Biochemist: The target is the CRISPR-associated endonuclease Cas2 from Gammaproteobacteria: MAKHFIISYDIRDPRRVKRVHKMLLGYGIPLQFSVFYFKNSKAMSVEGIWKKLEKLIDKKEDDVRLYPVSIVQLEEWNKLGVSDLSAGIYVE

The starting nanobody, numbered sequentially, is: QVQLQESGGGLVQAGGSLRLSCAASGSTSNIAAMGWYRQAPGKQRELLASINTEGFTFYADSVKDRFTISRDNAKNTVYLQINSLKPEDTAVYYCNSFVLTDSGLLERYWGQGTQVTVSS

This is the structural model for those sequences.
Amino acid sequence: MAKHFIISYDIRDPRRVKRVHKMLLGYGIPLQFSVFYFKNSKAMSVEGIWKKLEKLIDKKEDDVRLYPVSIVQLEEWNKLGVSDLSAGIYVE
Amino acid sequence: QVQLQESGGGLVQAGGSLRLSCAASGSTSNIAAMGWYRQAPGKQRELLASINTEGFTFYADSVKDRFTISRDNAKNTVYLQINSLKPEDTAVYYCNSFVLTDSGLLERYWGQGTQVTVSS
């Protein structure tokens, strides 16, 4: 089982996105708007996070993806850096 | 809405240590995560460490043995302890926060940065 995971999502309803954000913040780190990192752990497994997420989303309207990643992939992503955008909300 | 103020940077000899601080002010009740990035001249801004309100952390693999992120919830302040400093750690260090708005969006805020210079 992969140790590191990225969740990316497009949630079409503001109330659902709020509930999804609150749940993910209990276990993970936001990296961008709609992109979270988490580590598979005893406190919360990836299966547990996915099960919670399924209860919160609308399968017809929302798009949610989970990506297992390696430490090498995370390091390479980090070396590309982040955009030096102005403060506030931005889209990558 | 959220302002971030870094402190603790400076000039230090190789092998030394610094403790960076970032205090958040303004509308701080919904800060969801805070973290540290750095940017050396000619390089991209890279993530070093991040911590959420539950204490979950992320560390870049390149720094995980030397850097420690921590936070003081009562003061809305995050710290980065940076040990065993090397000349290649010379960079501007930026504090970052994510705030969960009442509408459920995540907003990102940056500090102005604090210079860390490591002499050989």

Structural biologist: All structures and binding outcomes here are predictions, with no measured affinities behind them.

Biochemist: What does T57S+L106I do?

Structural biologist: Thr57 in CDR2 grazes target Ile29, while Leu106 in CDR3 rests against target His21 and Phe36. The variant badly underperforms in silico, with no reliable pose. Isoleucine's branch near the backbone may fit poorly, but either substitution could be responsible.

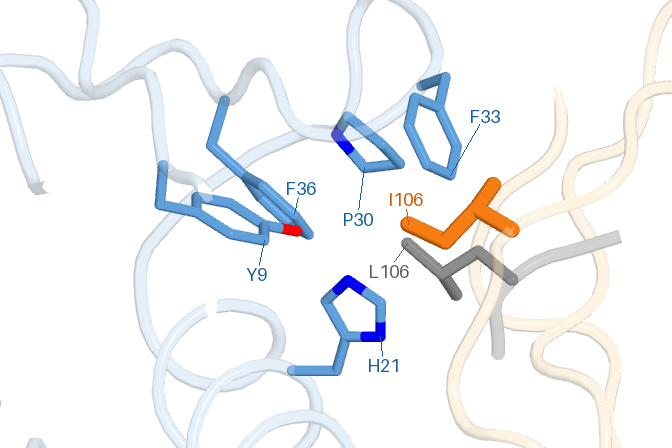
L106I near target His21 and Phe36, with the old side chain gray, the new one orange and target residues blue. Each close-up shows one of several predicted models, with close polar atoms joined by dashes; the discussion ignores those that don't recur across predictions.

Biochemist: And N52E+L106K?

Structural biologist: Alongside Leu106, this replaces CDR2's Asn52, which hydrogen-bonds to the target backbone at Leu25 and Gly28 and lies against Ile29. The pair is predicted to be very harmful, leaving the placement uncertain. Both sites may tolerate charge poorly.

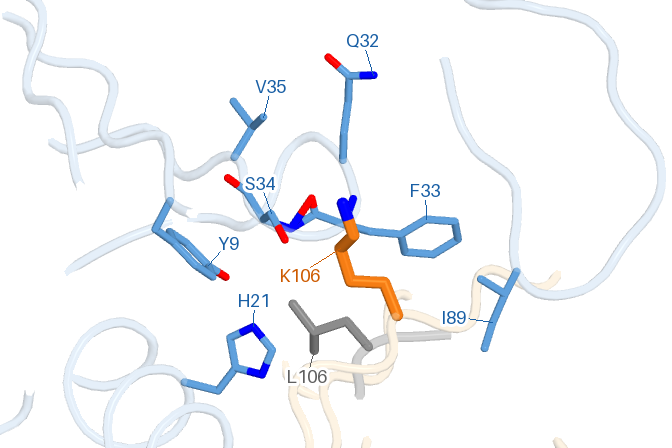
L106K, overlaid on the parent pose, near target Tyr9, His21 and Phe33.

Biochemist: What about F98K+G104F in CDR3?

Structural biologist: Phe98 covers target Pro30, Leu31 and Gln32, and Gly104's backbone hydrogen-bonds to target His21. This variant falls far below the parent sequence in silico, with no convincing complex. Losing the aromatic surface or crowding the glycine site could each explain it.

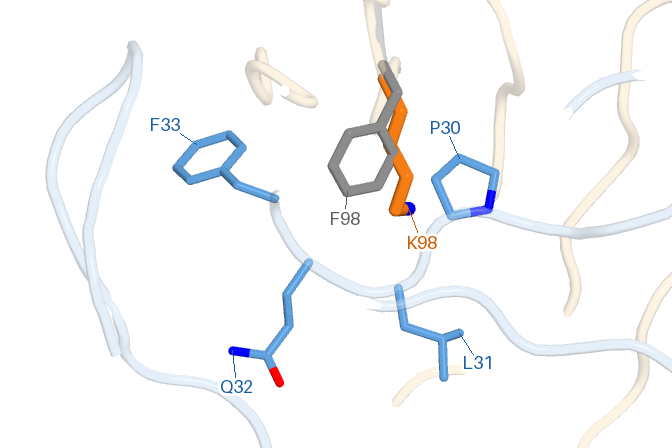
F98K, overlaid on the parent pose, beside target Pro30, Leu31 and Gln32.

Biochemist: How does S50Y fare?

Structural biologist: Ser50 in CDR2 just brushes target Ile29. Tyrosine is predicted to be severely harmful, and no dependable pose emerges. There is probably too little room for a ring.

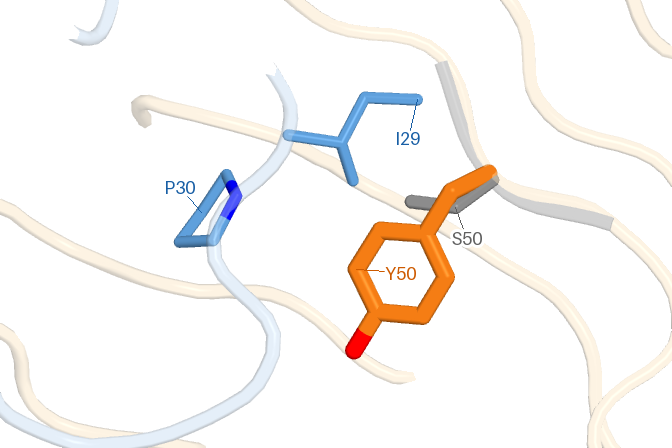
S50Y beside target Ile29 and Pro30.

Biochemist: What happens with L105N+R108Q?

Structural biologist: In CDR3, Leu105 grazes target His21, while Arg108 hydrogen-bonds to the target backbone at Leu31 and Gly88. The variant outperforms in silico and becomes the parent sequence. Asn105 still skims His21, Gln108 loses those bonds and only brushes target Gln32, and binder Phe56 gains contact with target Gly26. These contacts don't readily explain the gain, and neither substitution can be credited alone.

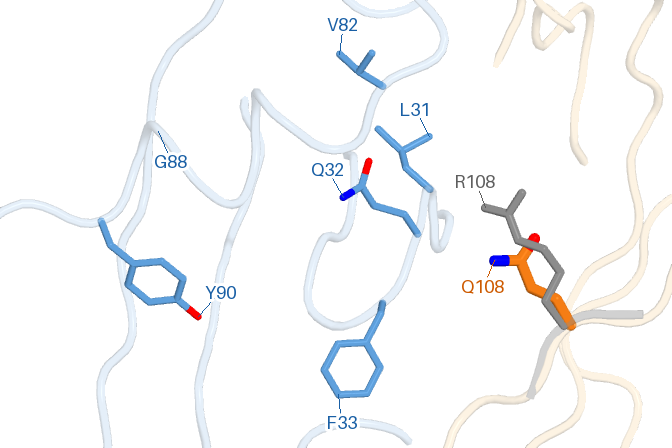
R108Q near target Leu31, Gln32 and Gly88.

Biochemist: What does N105I do on that background?

Structural biologist: Asn105 makes only glancing contact with target His21. The substitution is predicted to be harmless but no improvement, so asparagine stays. Isoleucine brushes target His21 and Phe33, while framework Gln44 loses contact with target Leu80. Position 105 seems peripheral enough to accept polar or hydrophobic residues.

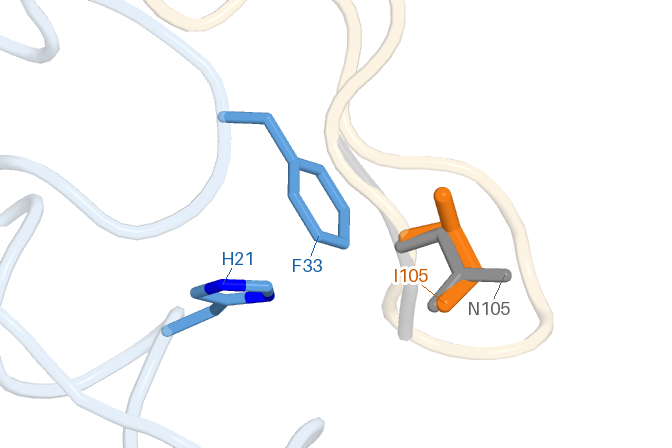
N105I near target His21 and Phe33.

Biochemist: And A33V?

Structural biologist: Ala33 in CDR1 sits against target Pro30. Valine underperforms in silico by a wide margin. It still meets Pro30, and binder Ser50 now presses on target Ile29. However, Asn52 loses its packing with Ile29, Phe98 leaves target Gln32, and framework Asp61 loses its backbone hydrogen bond with target Glu75. The extra bulk probably shifts a closely fitted interface.

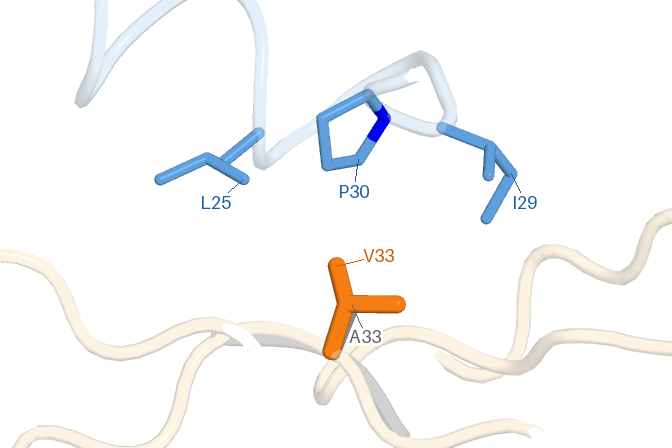
A33V beside target Leu25, Ile29 and Pro30.

Biochemist: What comes of F98W?

Structural biologist: Phe98 lies across target Pro30, Leu31 and Gln32. Tryptophan is predicted to be helpful and joins the parent sequence. It keeps Pro30 and Gln32 and trades Leu31 for Phe33. In the framework, Leu47 picks up packing with target Trp77, while Gln44 loses target Leu80. The broader ring probably covers this patch better and reaches an aromatic partner.

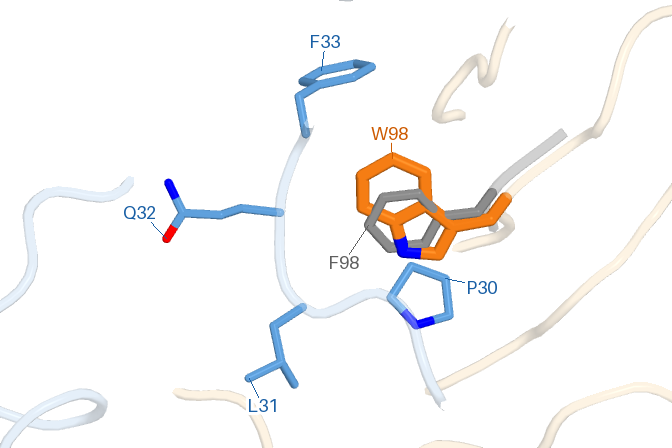
F98W beside target Pro30, Leu31, Gln32 and Phe33.

Biochemist: How about F56E+N105V?

Structural biologist: Phe56 in CDR2 leans on target Tyr27, and Asn105 skims target Val17 and His21. Together the substitutions are predicted to be highly harmful, with no trustworthy pose. Since position 105 tolerates isoleucine, swapping an aromatic ring for a carboxylate at 56 is the likelier cause.

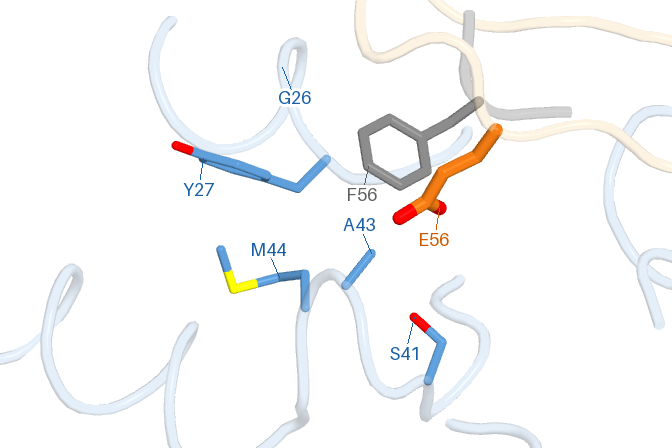
F56E near target Gly26 and Tyr27.

Biochemist: And F56H alone?

Structural biologist: This changes the same ring against target Tyr27, and it underperforms in silico. Histidine keeps the contact, but its smaller, more polar ring probably offers weaker hydrophobic packing.

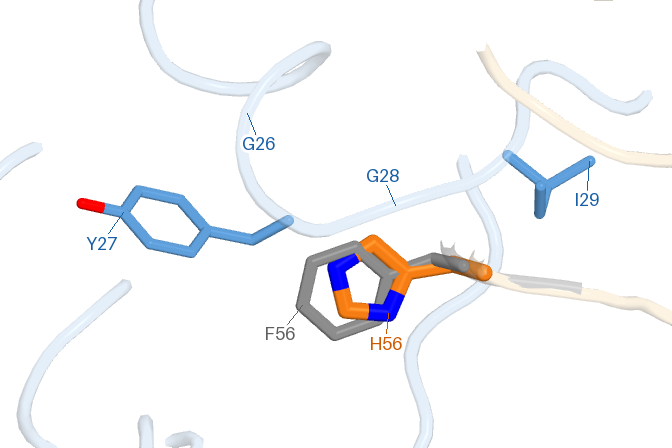
F56H beside target Gly26, Tyr27 and Gly28.

Biochemist: What does N52R+Y109S do?

Structural biologist: Asn52 bonds to the target backbone at Leu25 and Gly28, whereas CDR3's Tyr109 has no consistent target contact. The variant heavily underperforms in silico, without a settled pose. Arginine may be too long for the asparagine's site, though losing Tyr109 could also disturb the loop.

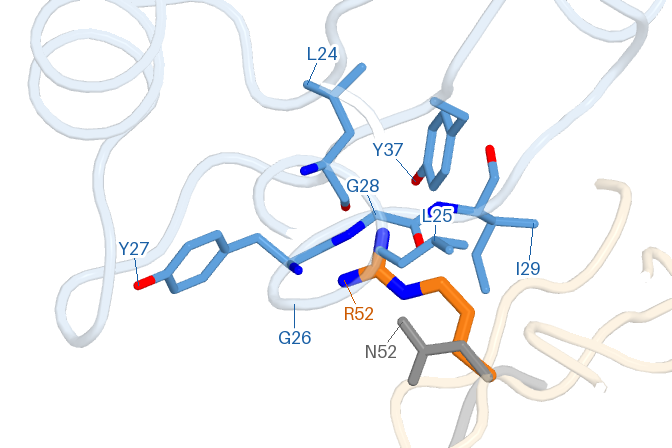
N52R, overlaid on the parent pose, near target Leu25, Gly28 and Ile29.

Biochemist: What about W98Y+Q108D?

Structural biologist: Trp98 covers target Pro30, Gln32 and Phe33, and Gln108 grazes that same phenylalanine. The prediction is that the pair is very harmful, with no credible binding arrangement. A smaller ring bearing a hydroxyl, or a nearby negative charge, may suit this patch poorly.

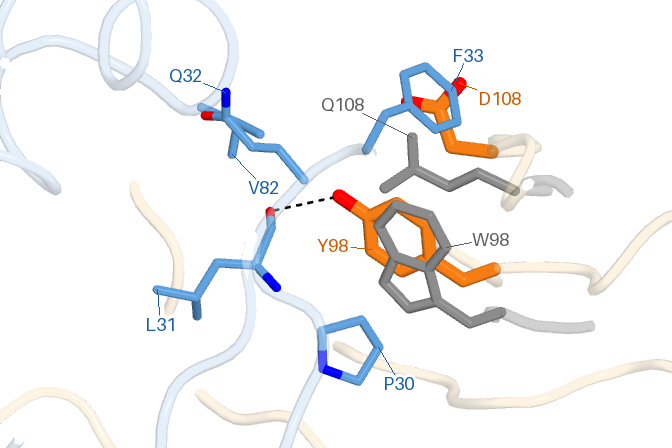
W98Y+Q108D near target Pro30, Gln32 and Phe33.

Biochemist: And D102Y+L106Y?

Structural biologist: In CDR3, Asp102's backbone hydrogen-bonds to target Lys18, and Leu106 nestles against target His21 and Phe36. In silico the variant sharply underperforms and cannot be placed reliably. Tyrosine might overfill the leucine's space, or removing an acid near a lysine might be costly.

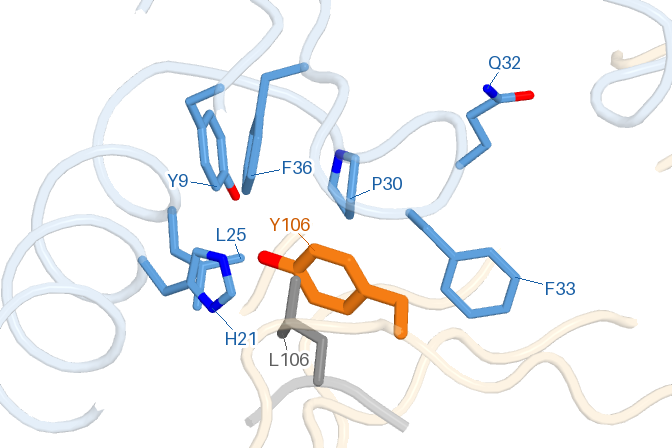
L106Y among target Tyr9, His21, Phe33 and Phe36.

Biochemist: How does N52S+E107D fare?

Structural biologist: Asn52 makes its hydrogen bonds to target Leu25 and Gly28, while CDR3's Glu107 brushes target Phe33 and Val91. The combination is predicted to be harmful. Ser52 loses the bonds and only skims Gly28 and Ile29, and Asp107 makes no lasting contact. Binder Leu47, Phe58 and Leu100 also lose packing with target Trp77, Ile29 and His21, respectively. Serine is probably too short to replace the amide, although Asp107 may contribute.

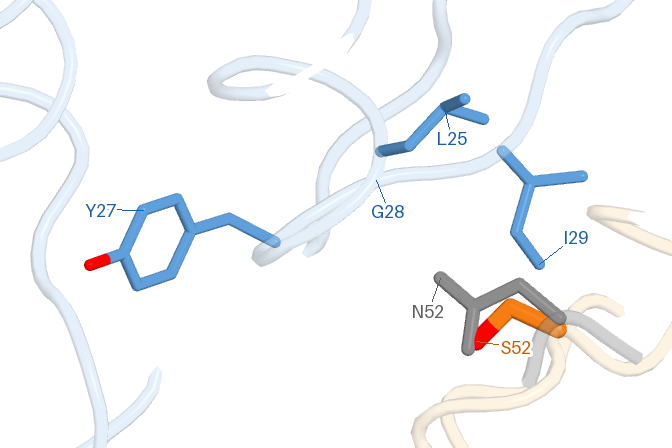
N52S near target Leu25, Gly28 and Ile29.

Biochemist: What happens with E54M+G104R?

Structural biologist: Glu54 in CDR2 rests on target Gly26, and Gly104 bonds through its backbone to target His21. The variant greatly underperforms in silico, its pose unresolved. As with G104F, a large side chain may disrupt the loop, but methionine's part is unknown.

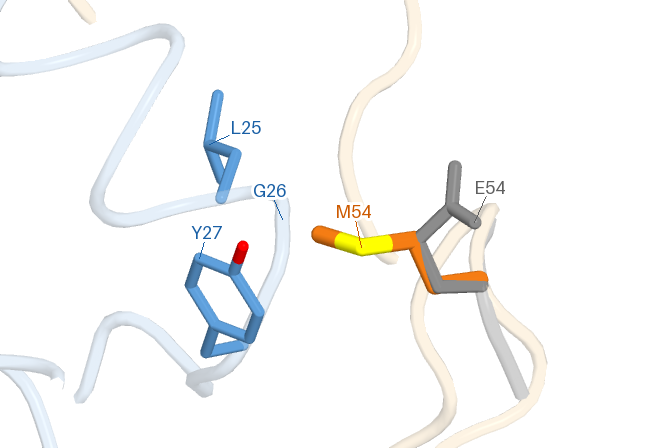
E54M, overlaid on the parent pose, beside target Leu25, Gly26 and Tyr27.

Biochemist: And L100R+S103G?

Structural biologist: In CDR3, Leu100 lies against target His21 and Leu25, while Ser103 grazes target Pro14 and Lys18. These substitutions are predicted to be strongly harmful, yielding no reliable complex. Arginine brings positive charge toward a lysine-rich helix, and glycine may loosen the loop.

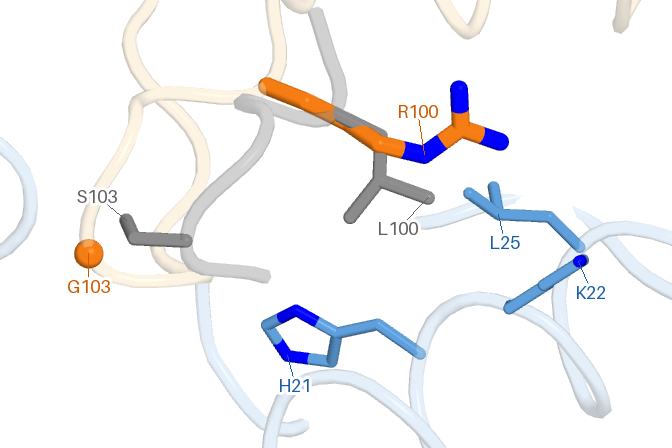
L100R+S103G near target His21, Lys22 and Leu25.

Biochemist: Which design comes out best?

Structural biologist: The one carrying F98W+L105N+R108Q, which far outperforms the start in silico and has a confidently predicted interface: QVQLQESGGGLVQAGGSLRLSCAASGSTSNIAAMGWYRQAPGKQRELLASINTEGFTFYADSVKDRFTISRDNAKNTVYLQINSLKPEDTAVYYCNSWVLTDSGNLEQYWGQGTQVTVSS

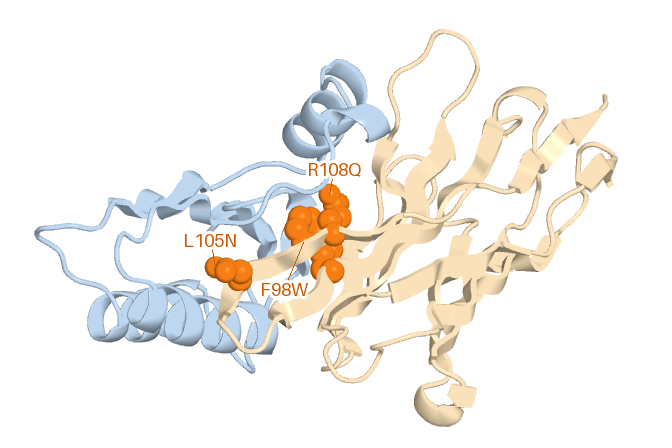
The final complex, with the target pale blue, the binder pale orange and side chains that differ from the start as orange spheres.

Biochemist: So what does this target want from a binder?

Structural biologist: The predictions favor tryptophan at binder position 98 over target Pro30, Gln32 and Phe33, phenylalanine at 56 against target Tyr27, and small residues at 33 and 50 beside target Pro30 and Ile29.

With less certainty, since they change only in paired substitutions, they favor Asn52's amide for bonding to the target backbone, leucines at 100 and 106 around target His21, and glycine at 104. Position 105 is permissive, and Gln108 is supported only as part of a pair. Binder Phe58, Leu47 and Asp61 also carry contacts, but no variant tests them.

The predictions argue against extra bulk at 33 and 50, a more polar residue at 56 and, more tentatively, charges in place of the hydrophobic side chains that pack against the target.